Target, a rosid protein containing a terpene synthase N-terminal domain: MKFCYHMIDAIQRLGIDYHFHGEIEVVLQRLHTKFNTLSDCHNNLYELAVGFRLLRQEGYYVSADVFNNLKDTEGKLQEKLSEDIKGLMGLYEASQLCIKGEDILEEIGNFSSQLLNAWNTHNDHSQARIVRNTLGHPHHKSLARFMAKSFLSDFQGTDGWVNVFRELAKMDFNVVKSIHQKEMLQVSK

Starting binder, a 64-residue minibinder with three helices: MFFDDDDFFRRRGFSRRTLRRLLRDIREIIRLLSELLRALGRDDRDRFDRIERRVIRFYRRIVR

Predicted structure:
């Protein structure tokens, strides 16, 4: 299941998803039917958060109650979550899809942003830049690229998936840029 | 020919063949993901494992 979340997220953030609308729709439909029972979602904070966001962004209802398992027996978000910066970034982005009355998403948003800000004040390396981008610009491609690289290293692979997606995104951007330049010239006449 | 797509892509550092390859490869990855989810939904662990190995082999092939 790791493949589904990281790859779909990266494709969408890079703006190349319109080439694969039908194929992505099938993936998300099947993900939705199994989301509440997927053990990977409950055992990996980032995958839970990304899966929730991907489904809601596509119009599939997913109850915010899926995050209730992050609370301890006293109803507070577990302190151990503070050690998972990648998961906190996922939680922060998921919380931006809050609907009125969803208190758990507001709690997660406040919790994650406070911890990520605190982490940033003590760190000044490349990860800190990704965290700052996520806080300022939810859904920025830098987070998806970072998570995809972390995932791909588990296969002793390379940045191959990320590079394949980036190659298409570069070619697609140059085609779109050329079209926009022609349109700008046409409007100015 | 009025505007040759191959000529356009060559002048900008692409080729139409590379674009077609990327589209084909990415579409196949997404299709394999949908097959993984179908195997998961049918609780078919053996099929899931076979498809997961295909994804890994496909990945290694496209990064060469």
């Amino acid at each position: 299941m790791k493949f589904c979340y990281h790859m779909i997220d990266a494709i969408q953030r890079l703006g190349i998803d319109y080439h694969f609308h039908g194929e992505i729709e099938v993936v998300l439909q099947r993900l939705h039917t199994k989301f509440n029972t997927l053990s990977d979602c409950h055992n990996n904070l980032y995958e839970l958060a990304v899966g929730f966001r991907l489904l809601r962004q596509e119009g599939y209802y997913v109850s915010a109650d899926v995050f209730n398992n992050l609370k301890d027996t006293e109803g507070k978000l577990q302190e151990k979550l503070s050690e998972d910066i990648k998961g906190l970034m996922g939680l922060y982005e998921a919380s931006q899809l809050c609907i009125k009355g969803e208190d758990i998403l507001e709690e997660i948003g406040n919790f994650s942003s406070q911890l990520l800000n605190a982490w940033n004040t003590h760190n000044d390396h490349s990860q800190a830049r990704i965290v700052r981008n996520t806080l300022g610009h939810p859904h920025h491609k830098s987070l998806a690229r970072f998570m995809a690289k972390s995932f791909l290293s588990d296969f002793q692979g390379t940045d191959g998936w990320v590079n394949v997606f980036r190659e298409l995104a570069k070619m697609d951007f140059n085609v779109v840029k050329s079209i926009h330049q022609k349109e700008m010239l046409q409007v100015s006449k | 020919m009025f505007f040759d797509d191959d000529d356009f892509f060559r002048r900008r550092g692409f080729s139409r063949r590379t674009l077609r390859r990327l589209l084909r490869d990415i579409r196949e990855i997404i299709r394999l993901l949908s097959e993984l989810l179908r195997a998961l939904g049918r609780d078919d662990r053996d099929r899931f494992d076979r498809i997961e190995r295909r994804v890994i082999r496909f990945y290694r092939r496209i990064v060469r």

The site is largely helical. Binder helix 2 lies along a hydrophobic surface that includes target Met7, Phe20, Trp161, Leu168 and Met171, bordered by the charged Glu23 and Arg30. Helices 1 and 3 add flanking contacts. All structures and mutation effects here come from computational prediction, not measurement.

## Step 1: Leu19Phe

The Leu19Phe variant is predicted to bind the target better. Leu19, on helix 2, touches only target Met171, while the phenylalanine also reaches Leu168. The larger ring probably covers this nonpolar patch more fully. The variant becomes the working design.

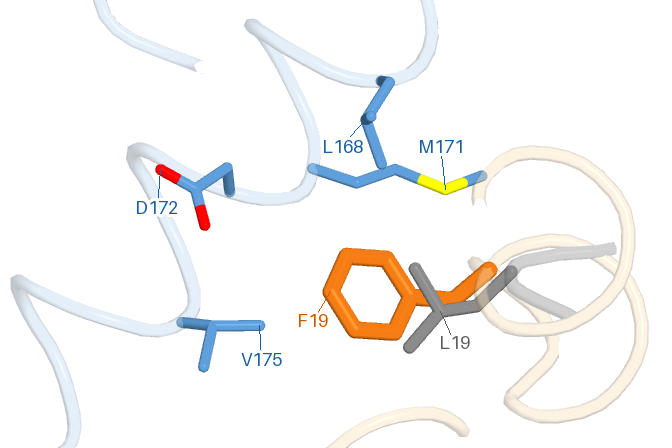
Leu19Phe with target Leu168, Met171, Asp172 and Val175, showing the old side chain in gray, the new in orange and the target in blue. Each close-up shows one of several predicted models, with close polar atoms joined by dashes; the text counts only contacts that most of the models share.

## Step 2: Phe19Gln/Glu35Asp/Leu40Asn

Phe19Gln/Glu35Asp/Leu40Asn is predicted to be strongly unfavorable for binding. The binder no longer has a reliable placement. Gln19 replaces the hydrophobic ring with a polar group, Asp35 shortens a side chain that formed a salt bridge with target Arg30, and Asn40 replaces a marginal leucine. Their shares cannot be separated, and none is kept.

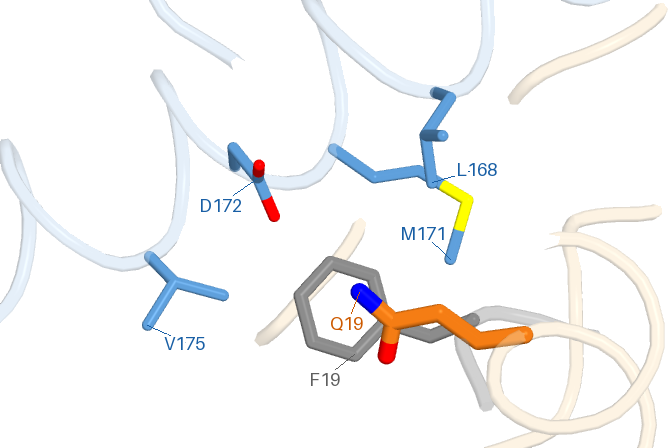
Phe19Gln with target Leu168, Met171, Asp172 and Val175.

## Step 3: Arg27Met/Glu35Arg/Leu36Gln

Within the binder, Arg27Met/Glu35Arg/Leu36Gln sharply decreases predicted affinity. Again the pose is uncertain. Methionine cannot reproduce Arg27's salt bridge with target Glu23 or its hydrogen bond to the His19 backbone. Arg35 would bring a like charge toward target Arg30, while Leu36 only grazed Met1. Lost charge pairing is a plausible cause, and the set is dropped.

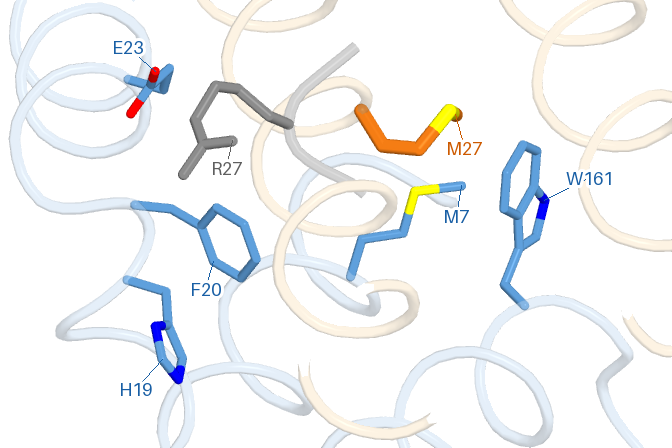
Arg27Met, overlaid on the earlier pose, with target His19, Phe20 and Glu23.

## Step 4: Phe14Tyr/Ile29Asp/Ser34Thr

The modelled effect of Phe14Tyr/Ile29Asp/Ser34Thr on binding is highly detrimental. Tyr14, in a loop, keeps target Met171 but loses Asn174. On helix 2, Asp29 loses Trp161 and puts a charge against Met7, which is probably costly. Thr34 keeps Val26 but loses Val27 and a backbone hydrogen bond to Arg30. The working design stands.

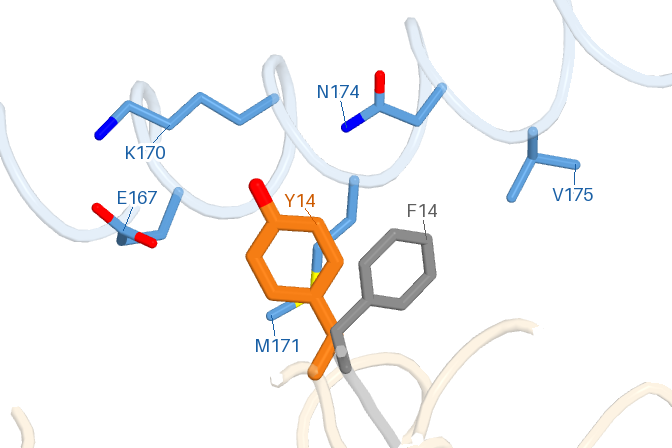
Phe14Tyr with target Lys170, Met171 and Asn174.

## Step 5: Phe48Leu

The Phe48Leu variant is expected to bind less well. Phe48, on helix 3, rests against target Met1, and the smaller leucine appears unable to reach it. Binder Ile62 also loses target Trp161. Phe48 stays.

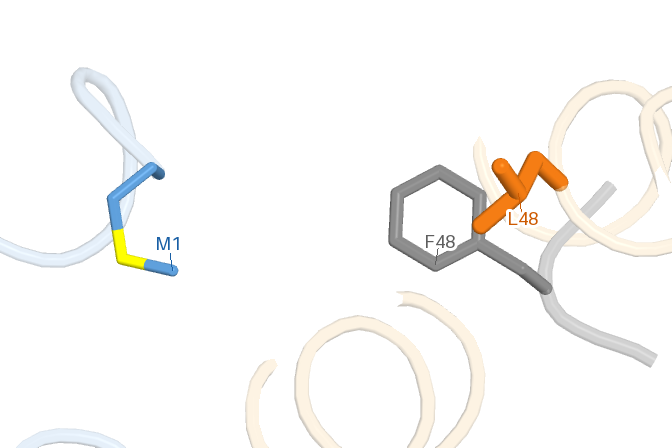
Phe48Leu with target Met1.

## Step 6: Asp25Phe

Asp25Phe is predicted to be unfavorable for binding. Neither side chain at this helix 2 position holds a target contact, yet the pose shifts. Binder Thr18, Leu22 and Ile26 lose target Met171, Glu167 and Val164, respectively. The cost appears indirect, and Asp25 stays.

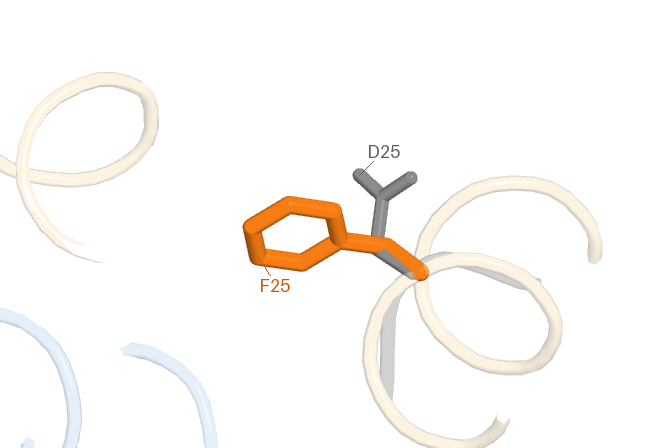
Asp25Phe, with no target residue close enough to draw.

## Step 7: Leu22Tyr/Leu23Lys

The Leu22Tyr/Leu23Lys change decreases the binder's computed affinity. Tyr22 adds target Val164 to its existing partners, Glu167, Leu168 and Met171. Lys23 keeps His19 and Leu168 but loses Phe20. Either more polar side chain might suit this mostly hydrophobic stretch less well, and neither is kept.

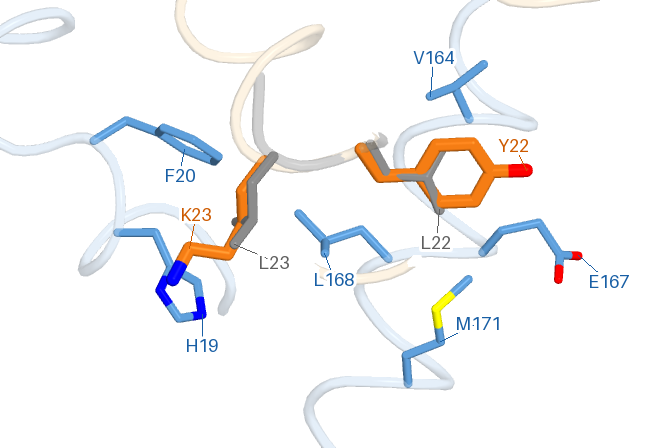
Leu22Tyr/Leu23Lys with target His19, Phe20, Val164 and Leu168.

## Step 8: Leu22Met/Ser34Glu/Val63Leu

The predicted effect of Leu22Met/Ser34Glu/Val63Leu is detrimental. Met22 gains target Val164, Glu34 trades a backbone hydrogen bond for a salt bridge with Arg30, and Leu63 still meets Gly160. Elsewhere, binder Thr18 loses target Met171 and Ile29 loses Trp161. This mix of gains and losses does not clearly explain the decline. The set is dropped.

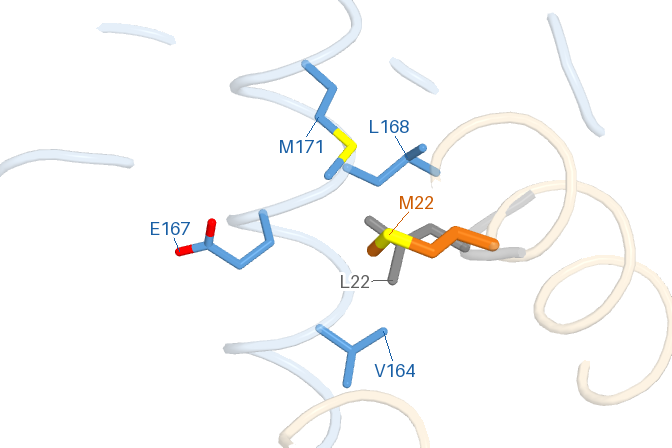
Leu22Met with target Val164, Glu167, Leu168 and Met171.

## Step 9: Ile26Phe/Leu36Met/Phe48Trp

The Ile26Phe/Leu36Met/Phe48Trp variant is predicted to bind far worse. Ile26 sits among target Phe20, Val164, Phe165 and Leu168, and the bulkier phenylalanine loses Val164. Trp48 only brushes target Met1, and Met36 has no lasting contact. The pose shifts and binder Leu22 loses target Glu167 and Leu168, suggesting crowding. Nothing carries forward.

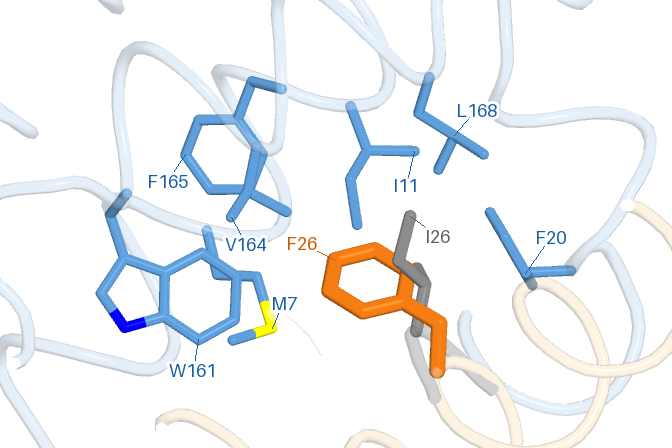
Ile26Phe with target Phe20, Val164, Phe165 and Leu168.

## Step 10: Ser34Ala/Val55Met

Ser34Ala/Val55Met is computed to be favorable for binding. Ala34 gives up contact with target Val26 and Val27 but keeps the backbone hydrogen bond to Arg30. Met55, on helix 3, grazes target Phe3 and Trp161 as valine did, and binder Arg31 now meets target Glu23. The contacts offer little explanation, though alanine's small size and helix preference may help. Both mutations join the working design.

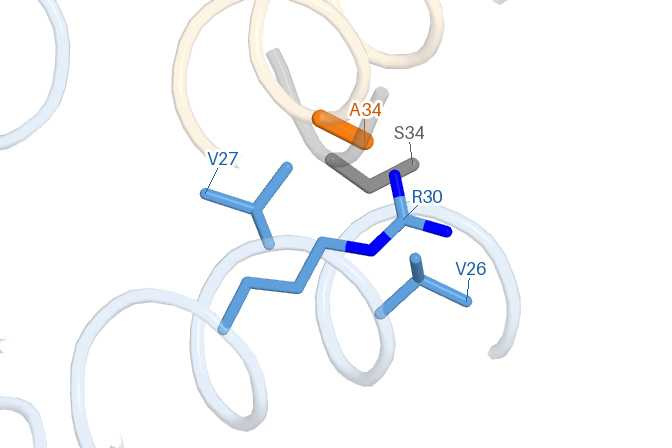
Ser34Ala with target Val26, Val27 and Arg30.

## Step 11: Leu33Phe/Glu52Leu

Within the binder, Leu33Phe/Glu52Leu greatly lowers expected affinity. Leu33 sits against target Phe3, Cys4 and Met7, but the variant adopts a different pose, with Phe33 against Phe20, Val164, Phe165 and Leu168. Position 52, previously free, now meets target Trp161. The ring may not fit the leucine's pocket. Both are dropped.

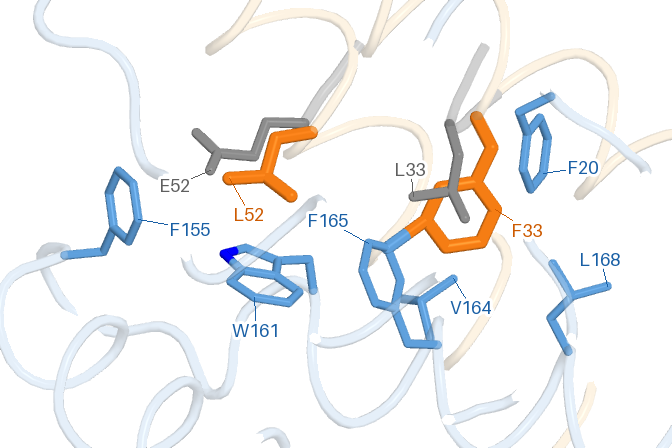
Leu33Phe/Glu52Leu with target Phe20, Trp161, Val164 and Phe165, the old binder overlaid on the new pose.

## Step 12: Asp46Arg

The modelled effect of Asp46Arg on binding is neutral. This helix 3 position makes no persistent target contact with either charge, which probably explains the tolerance. Asp46 stays.

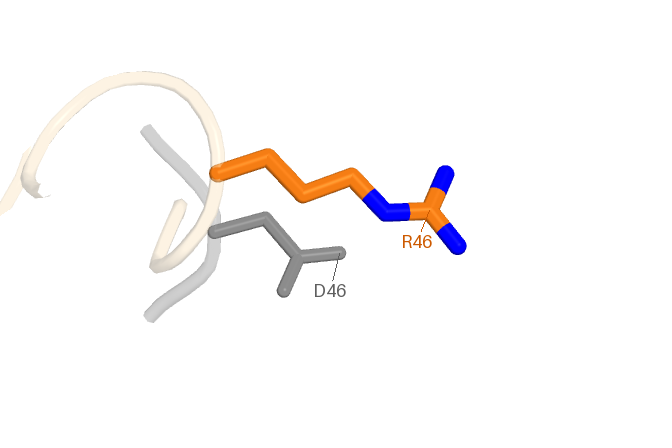
Asp46Arg, with no target residue within drawing range.

## Step 13: Glu52His

The Glu52His variant is predicted to bind about as well as the working design. Histidine reaches target Phe155 where glutamate had no steady partner, and binder Arg60 gains a hydrogen bond to target Gln156. These peripheral contacts seem to add little, and Glu52 stays.

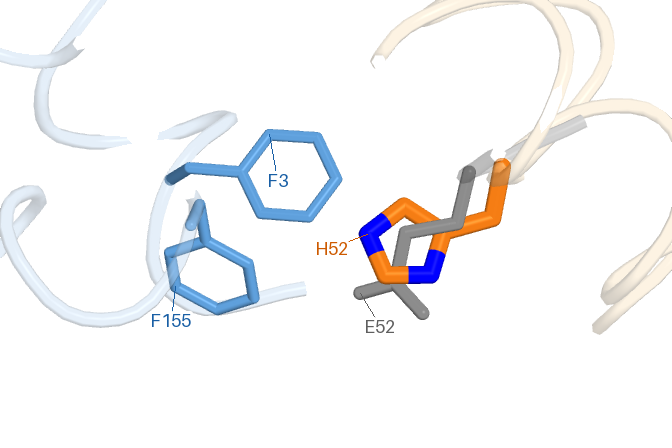
Glu52His with target Phe3 and Phe155.

## Step 14: Phe9Asn

Phe9Asn is expected to be neutral for binding. Phe9, on helix 1, leans on target Val175, and the small, polar asparagine loses that contact. It apparently contributes little, but without a gain Phe9 stays.

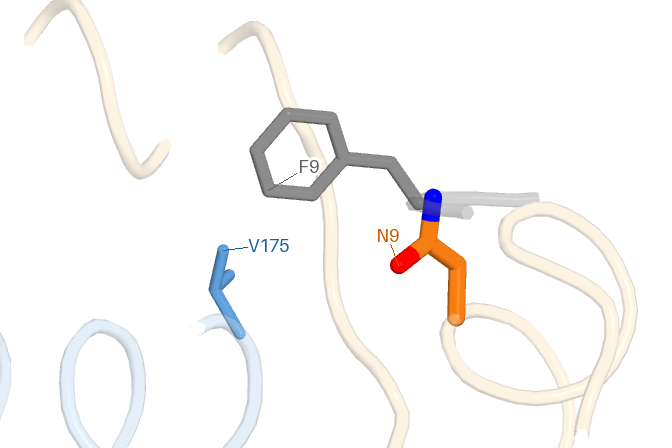
Phe9Asn with target Val175.

## Step 15: Ala34Trp

The Ala34Trp change steeply reduces the binder's predicted affinity. Tryptophan reaches target Val26 and Val27, but the backbone hydrogen bond to Arg30 disappears. Binder Glu35 loses its salt bridge with target Arg30, Arg31 loses Glu23, and Leu37 loses Val27. The large ring probably wedges the helices apart. Ala34 stays.

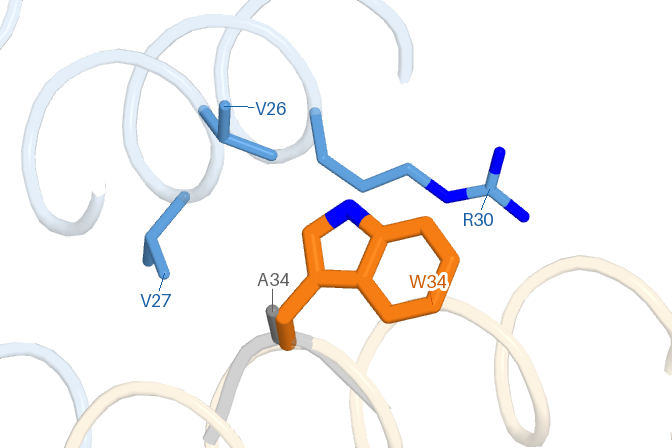
Ala34Trp with target Val26, Val27 and Arg30.

## Step 16: Phe19Ala/Leu33Phe/Met55Phe

The computed effect of Phe19Ala/Leu33Phe/Met55Phe is severely detrimental. Ala19 loses target Leu168 and Met171. In a different pose, Phe33 lies among target Met7, Ile11, Phe20, Trp161 and Phe165, while Phe55 meets Trp161 and Val164. Both Phe33 variants are repositioned, which casts suspicion on that ring without isolating it. The set is dropped.

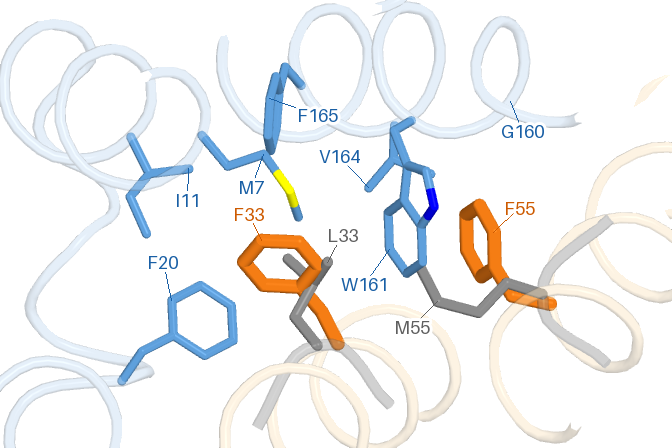
Leu33Phe/Met55Phe with target Met7, Phe20, Trp161 and Val164, the old binder overlaid on the new pose.

## Step 17: Leu33Met/Leu40Ala/Tyr59Met

The Leu33Met/Leu40Ala/Tyr59Met variant is predicted to bind better. Met33 keeps target Cys4 and Met7 and exchanges Phe3 for Ile8, while Ala40 largely withdraws from Met1. Met59, on helix 3, keeps target Trp161 and trades Gly160 and Val164 for Phe155. Binder Met55 gains target Met7, although Ile29, Phe58 and Ile62 lose Trp161. Flexible methionines may fit this uneven hydrophobic surface better, but the credit belongs to the set. All three join the working design.

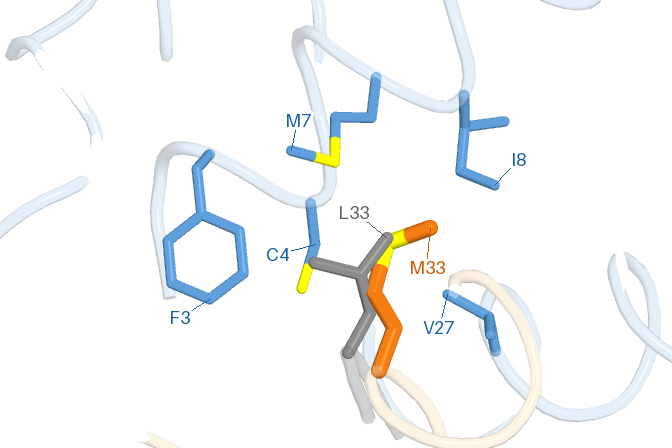
Leu33Met with target Phe3, Cys4, Met7 and Ile8.

## Step 18: Phe3Arg/Asp5Glu/Leu23Lys

Phe3Arg/Asp5Glu/Leu23Lys is predicted to be neutral for binding. Near the binder's N-terminus, Arg3 loses the phenylalanine's contact with target Lys182, and Glu5 just reaches Val175. Lys23 retains target His19, Phe20 and Leu168, probably through its nonpolar stem. Lysine can thus be accommodated here, so it need not be the cause of the decline in step 7. The working design is unchanged.

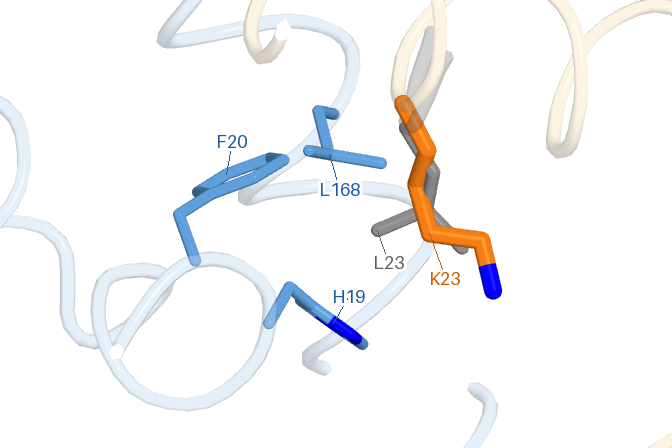
Leu23Lys with target His19, Phe20 and Leu168.

## The final design

The best design overall comes from step 17: MFFDDDDFFRRRGFSRRTFRRLLRDIREIIRLMAELLRAAGRDDRDRFDRIERRMIRFMRRIVR

It carries Leu19Phe/Leu33Met/Ser34Ala/Leu40Ala/Val55Met/Tyr59Met and is predicted to bind far better than the start, with a confidently modelled interface.

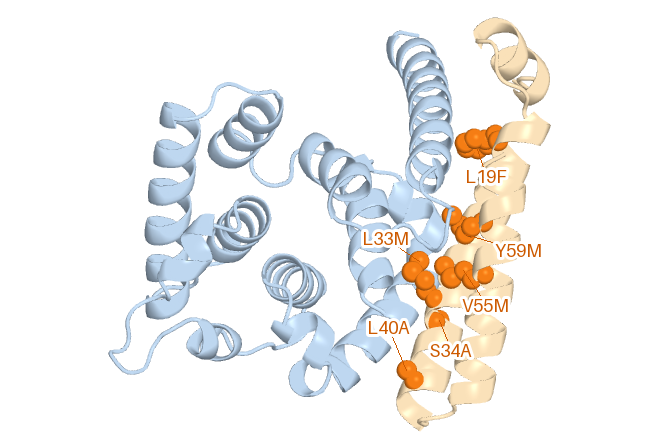
The final complex, with the target in pale blue, the binder in pale orange and side chains that differ from the start as orange spheres.

## What this target wants

The predictions favor a closely seated helix 2 with hydrophobic side chains of well-matched size. Binder Phe19 covers target Leu168 and Met171, the only gain traced to a single mutation. Leu22, Ile26 and Ile30 continue the strip across target Leu168, Val164 and Phe20. Position 33 appears to suit a flexible aliphatic residue against target Cys4 and Met7, and position 34 a small one that preserves the backbone hydrogen bond to Arg30.

At the polar edge, the favored design pairs binder Arg27 and Arg31 with target Glu23 and retains Glu35, though none is tested alone. On helix 3, the predictions favor Phe48 against target Met1, and the best design places Met55 against Phe3 and Met7, and Met59 against Phe155 and Trp161. Binder positions 9, 46 and 52 tolerate the single substitutions tried.

The predictions argue against tryptophan at binder position 34, leucine at 48 and phenylalanine at 25, even though position 25 does not touch the target. On evidence from combined mutations only, they also disfavor aromatic rings at 26 and 33, a charge at 29, and small or polar residues at 19. Extra contacts are a poor bargain when they unseat helix 2.